# Mutating a nanobody against a polyketide cyclase

The starting design is a 118-residue nanobody with no reliably predicted position on its target, a polyketide cyclase from Pseudomonadota. All structures and outcomes here are computed, and none has been measured.

Target sequence: MKTSQLTAKTLSAAALAAAMISSPALAQTAMTSDAARQLVEPFYSMLTQPGTKDVRAIAEKFLTPEWKSYSDDTNFKGREAFINQVMGFGKLIPDLKWEIREVMVAGDRVVVRSTFSGTPQGPMFGMPTNGKSFQAMAIDIHTLQNGKSVAVYHIEDWASALRQLSVK

Starting nanobody: QVQLVQSGGGLVQAGGSLRLSCAASVRLSSIFIMGWYRQAPGKQRELVADINSFGDKNYADSGKGRFTISRDNAKNTVYLQMNRLKPEDTAVYYCHADYFRGSLRTAWGQGTQVTVSS

Residues are numbered sequentially along each chain, without an antibody scheme. Each design is made from, and compared with, the baseline: the best design so far.

## Design 1: I33N

When I33N is modeled, the complex is stabilized. With Ile33 in CDR1, the nanobody has no settled pose. Asn33 hydrogen-bonds to the backbone of target Ala81 and rests against Gln85, suggesting that this helix suits an amide better than a hydrocarbon. The design becomes the baseline.

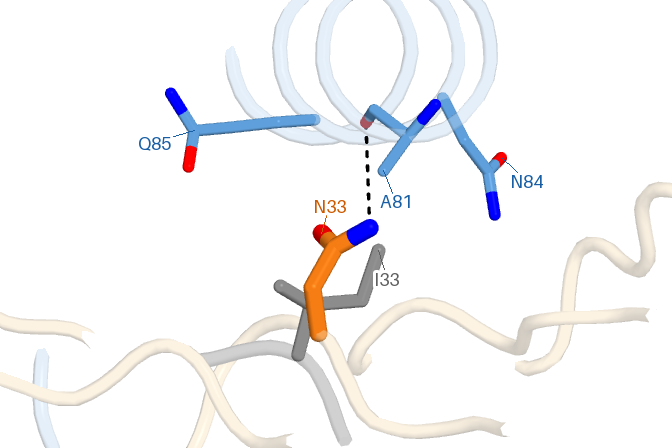
I33N near target Ala81, Asn84 and Gln85, with the old side chain gray, the new one orange and target residues blue. Each close-up shows one of several predicted models, with close polar atoms joined by dashes; some don't hold up in repeat predictions, and the text doesn't count them.

## Design 2: F100W

F100W likely makes a far poorer binder than the baseline. Phe100 in CDR3 lies against a hydrophobic patch of target Phe125, Trp158 and Leu162. With tryptophan, no dependable pose emerges, perhaps because the indole is too bulky. Phe100 stays.

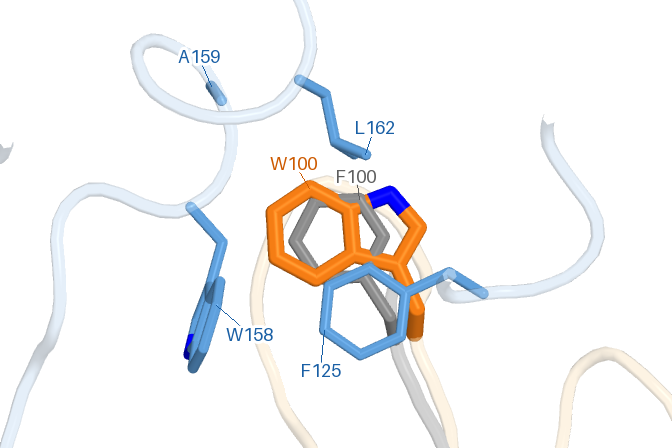
F100W near target Phe125, Trp158, Ala159 and Leu162.

## Design 3: D98E

Introducing D98E impairs predicted binding. Asp98 in CDR3 touches target Lys77, whereas Glu98 leaves the nanobody's placement uncertain. The charge is unchanged, so the extra methylene is the probable cause. Asp98 is retained.

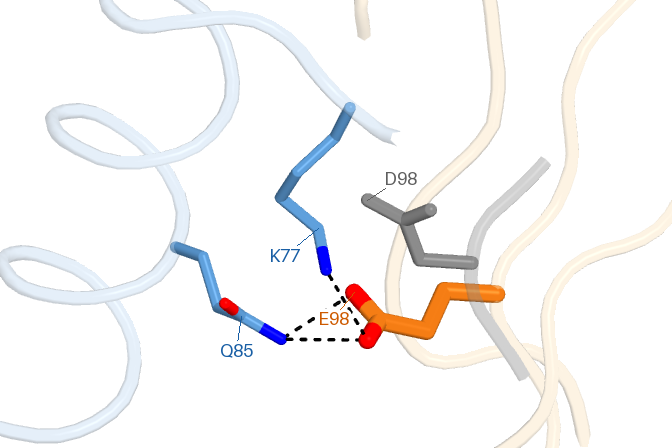
D98E beside target Lys77 and Gln85.

## Design 4: N58H

The binder with N58H is predicted to underperform the baseline. Asn58 in CDR2 hydrogen-bonds to target Arg56 and the Glu80 backbone. His58 bonds to both residues too and lies against Glu80 and Asn84. Contacts also appear elsewhere, including a salt bridge from binder Asp98 to target Lys77. These changes do not explain the loss, and the mutation is dropped.

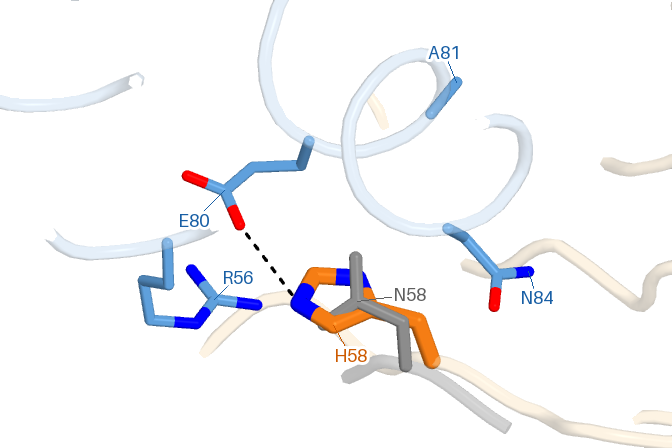
N58H among target Arg56, Glu80, Ala81 and Asn84.

## Design 5: N52S

For N52S, the computed consequence is a large loss in complex formation. Asn52 in CDR2 sits against target Asn84, hydrogen-bonding to both its backbone and its side chain. Ser52 gives no reliable pose, plausibly because a short hydroxyl side chain cannot make both bonds. Asn52 stays.

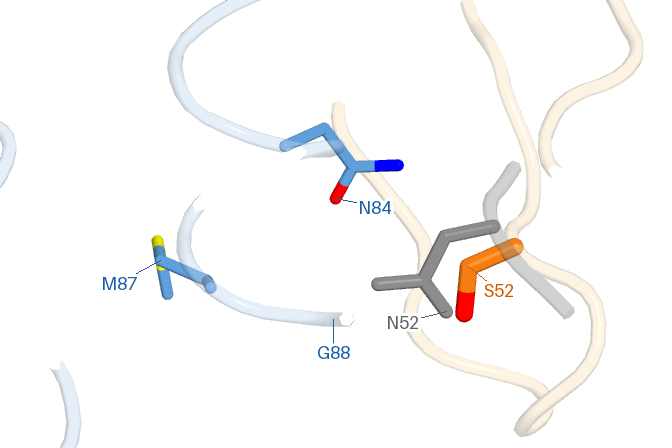
N52S near target Asn84, Met87 and Gly88.

## Design 6: N33S

With N33S, predicted target engagement falls far below the baseline. The contacts of binder Asn33 with target Ala81 and Gln85 give way to an uncertain placement. Polarity alone seems insufficient, as serine may not reach the helix backbone. Asn33 is kept.

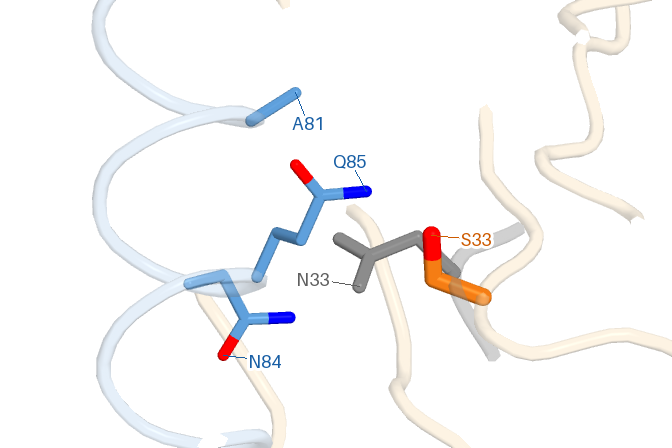
N33S beside target Ala81, Asn84 and Gln85.

## Design 7: D56W

When D56W is modeled, the complex is strongly destabilized. Asp56 in CDR2 forms a salt bridge with target Lys91, and its backbone hydrogen-bonds to Asn84. Trp56 yields no settled pose, which could reflect lost charge, added bulk or both. The baseline stands.

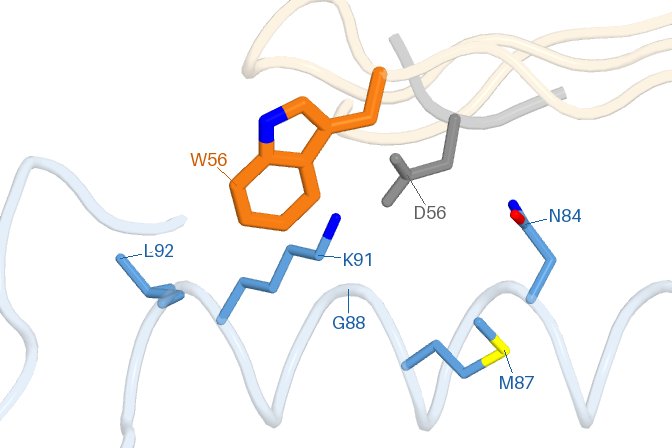
D56W among target Asn84, Met87, Gly88, Lys91 and Leu92.

## Design 8: N33R

N33R likely gives a poorer binder than the baseline. Where binder Asn33 bonds to the backbone of target Ala81 and touches Gln85, arginine leaves the complex without a clear arrangement. Its long, charged side chain may fit badly so close to the helix. Asn33 remains.

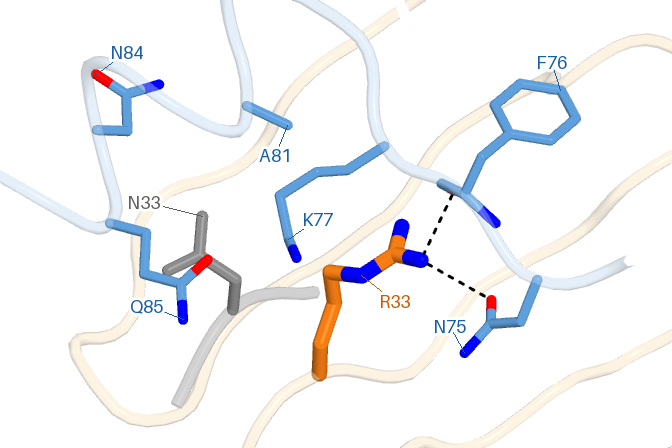
N33R near target Lys77, Ala81, Asn84 and Gln85.

## Design 9: D56N

Introducing D56N severely impairs predicted binding. Asparagine nearly matches aspartate in shape but cannot form the salt bridge to target Lys91, and the pose becomes unreliable. Taken with D56W, this points to negative charge as the important feature. Binder Asp56 stays.

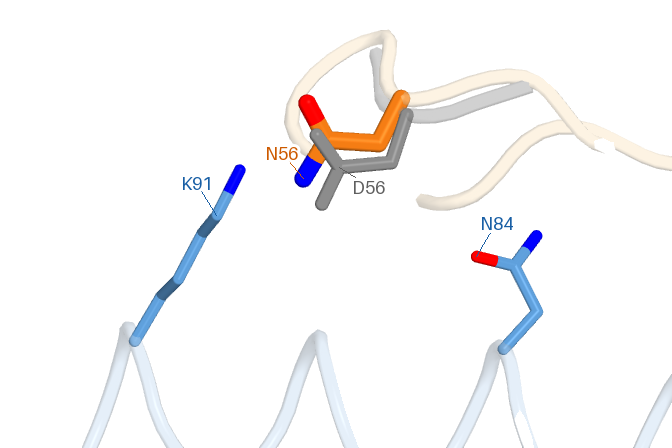
D56N, laid onto the baseline's pose, near target Asn84 and Lys91.

## Design 10: H96W

The binder with H96W is predicted to outbind the baseline. His96 in CDR3 only grazes target Ala81, while Trp96 rests against both Lys77 and Ala81. Binder Asp98 also gains a salt bridge to target Lys77 and a hydrogen bond to Gln85, and binder Thr106 bonds to target Ser71. The larger ring probably fills a gap and steadies the nearby contacts. The baseline now carries I33N+H96W.

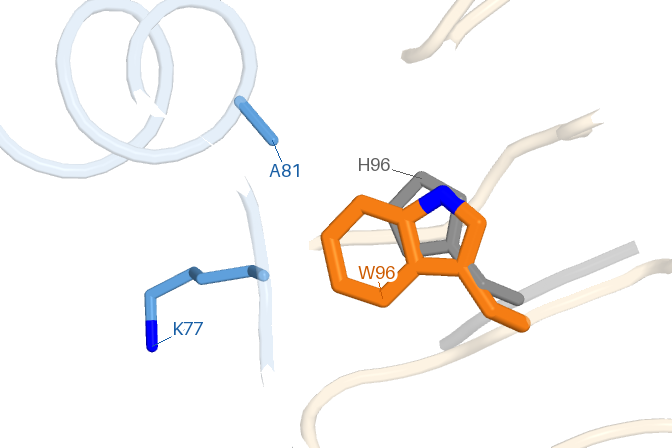
H96W beside target Lys77 and Ala81.

## Design 11: N58F

N58F makes little difference to computed complex formation. In this baseline, binder Asn58 lies against target Asn84, whereas Phe58 meets Glu80. Binder Leu47 picks up a contact with target Ala81, and binder Asp50 loses its packing against target Asn84. The exchanges appear to cancel, and Asn58 is kept.

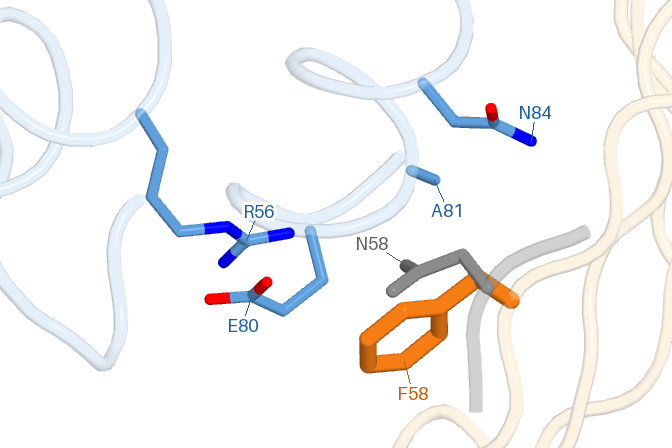
N58F among target Arg56, Glu80, Ala81 and Asn84.

## Design 12: F100L

With F100L, predicted target engagement rises far above the baseline. Leu100 touches target Phe125, Trp158 and Leu162 just as phenylalanine does, but the neighboring contacts change. Binder Gly102 gains backbone-to-backbone hydrogen bonds with target Trp158 and Ala159, and binder Ser103 bonds to the backbone of target Glu156.

In exchange, binder Ser29 and Thr106 lose hydrogen bonds to target Gly126 and Ser71, respectively, and binder Leu104 comes away from target Phe125. The smaller leucine may let CDR3 settle against the target backbone while still covering the hydrophobic patch. The baseline becomes I33N+H96W+F100L.

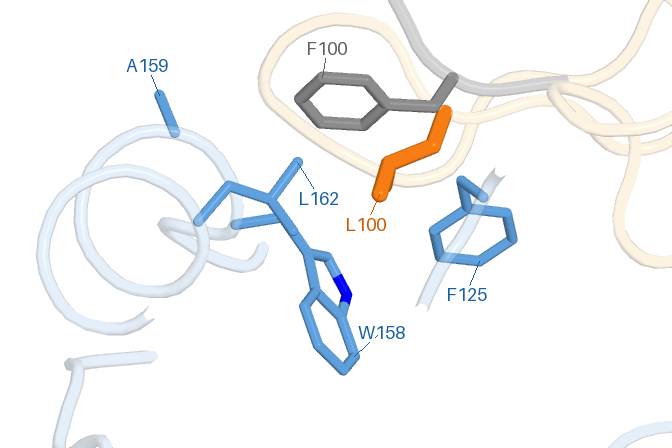
F100L near target Phe125, Trp158, Ala159 and Leu162.

## Design 13: N58F

When N58F is modeled on this new baseline, the stability of the complex is essentially unaffected. The side chain again trades target Asn84 for Glu80. Binder Ser29 and Leu104 regain their contacts with target Gly126 and Phe125, without evident benefit. An aromatic ring seems to offer no advantage here, and Asn58 stays.

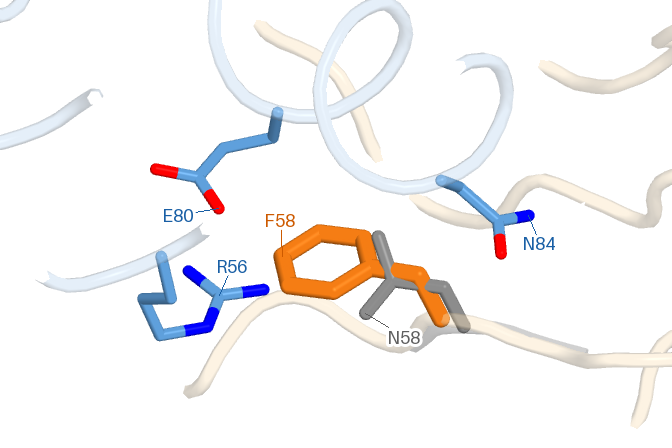
N58F beside target Arg56, Glu80 and Asn84.

## Design 14: L104M

The L104M binder is likely on par with the baseline. Both Leu104 and Met104 in CDR3 hydrogen-bond through their backbone to target Glu156. Methionine adds contacts with target Phe89 and Phe125, while binder Asp56 loses its packing against target Lys91. The shared backbone bond may matter more than the choice between these side chains. Leu104 is retained.

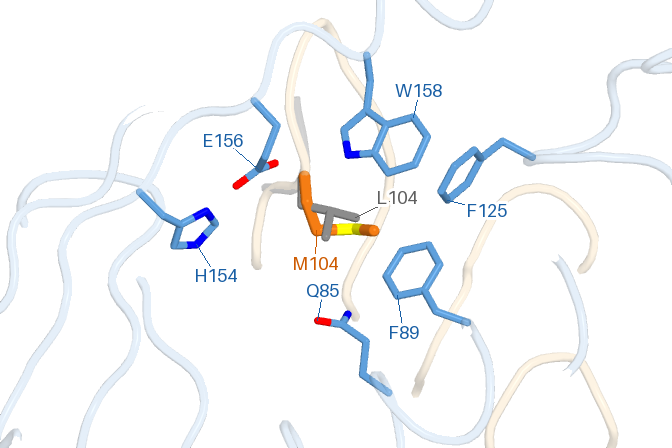
L104M among target Phe89, Phe125, Glu156 and Trp158.

## Design 15: T106E

Introducing T106E sharply weakens predicted binding. Thr106 in CDR3 rests against target Asn75 and Phe76, and its backbone bonds to Ser71. Glu106 also bonds to Ser71 and touches Phe76, but leaves Asn75 and forms a salt bridge with Lys77. Several contacts appear elsewhere, and binder Asp56 loses its packing against target Lys91.

These changes do not readily explain so large a loss. Glutamate might be costly to bury, or might compete with binder Asp98 for the same lysine. Thr106 stays.

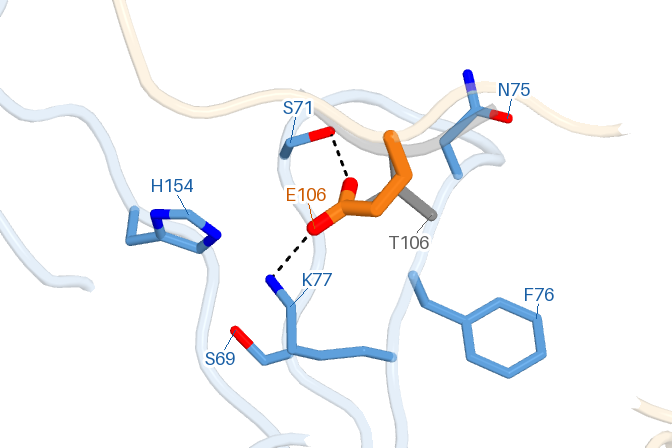
T106E near target Ser71, Asn75, Phe76 and Lys77.

## Design 16: W96H

The binder with W96H is predicted to fall far short of the baseline. Binder Trp96 lies against target Lys77 and Ala81, but histidine only brushes Ala81. Binder Ser103 gains a contact with target Ile155, and binder Asp56 loses its packing against target Lys91. The reversal suggests that the large ring remains important with Leu100 in place. Trp96 is kept.

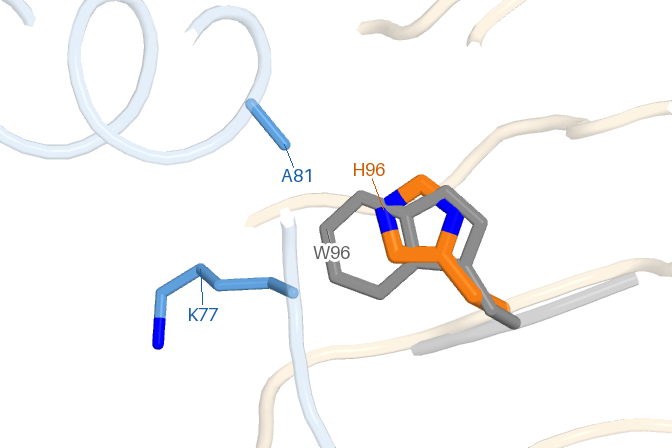
W96H beside target Lys77 and Ala81.

## The final design

The best design overall is Design 12, I33N+H96W+F100L. It has a confidently modeled interface and is predicted to bind far better than the starting nanobody.

Final nanobody: QVQLVQSGGGLVQAGGSLRLSCAASVRLSSIFNMGWYRQAPGKQRELVADINSFGDKNYADSGKGRFTISRDNAKNTVYLQMNRLKPEDTAVYYCWADYLRGSLRTAWGQGTQVTVSS

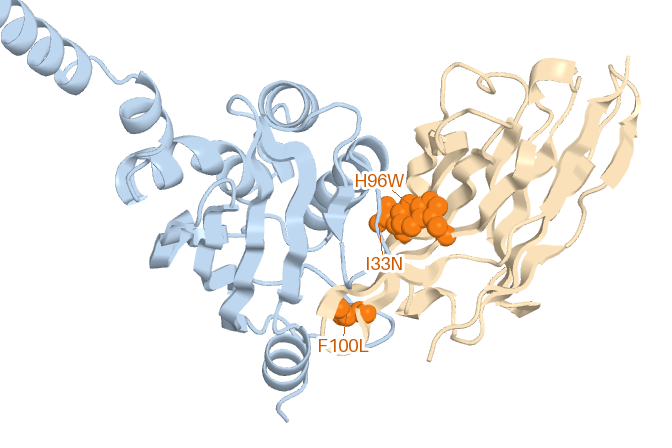
The final complex, with the target pale blue, the binder pale orange and the side chains of I33N+H96W+F100L as orange spheres.

## What this target wants from a binder

Along the target helix that bears Ala81, Asn84 and Gln85, the predictions favor compact amides at binder positions 33 and 52. They also favor aspartates at binder positions 56 and 98, opposite target Lys91 and Lys77. Charge appears to matter at the first, and length at the second.

The preferred size of a hydrophobic side chain depends on the site. Binder position 96 does better with a broad tryptophan against target Lys77 and Ala81. Position 100 does best with leucine on target Phe125, Trp158 and Leu162, accompanied by hydrogen bonds from binder residues 102 to 104 to target Glu156, Trp158 and Ala159. Binder Phe32, Phe54 and the framework residues Tyr37, Leu47 and Trp108 also line the modeled interface, though no mutation tests them.

The predictions disfavor isoleucine, serine or arginine at binder position 33, serine at 52, loss of the charge at 56, histidine at 58 or 96, glutamate at 98 or 106, and aromatic bulk at 100. They tolerate phenylalanine at 58 and methionine at 104 without rewarding either. Added contacts, even a salt bridge, do not by themselves improve predicted binding.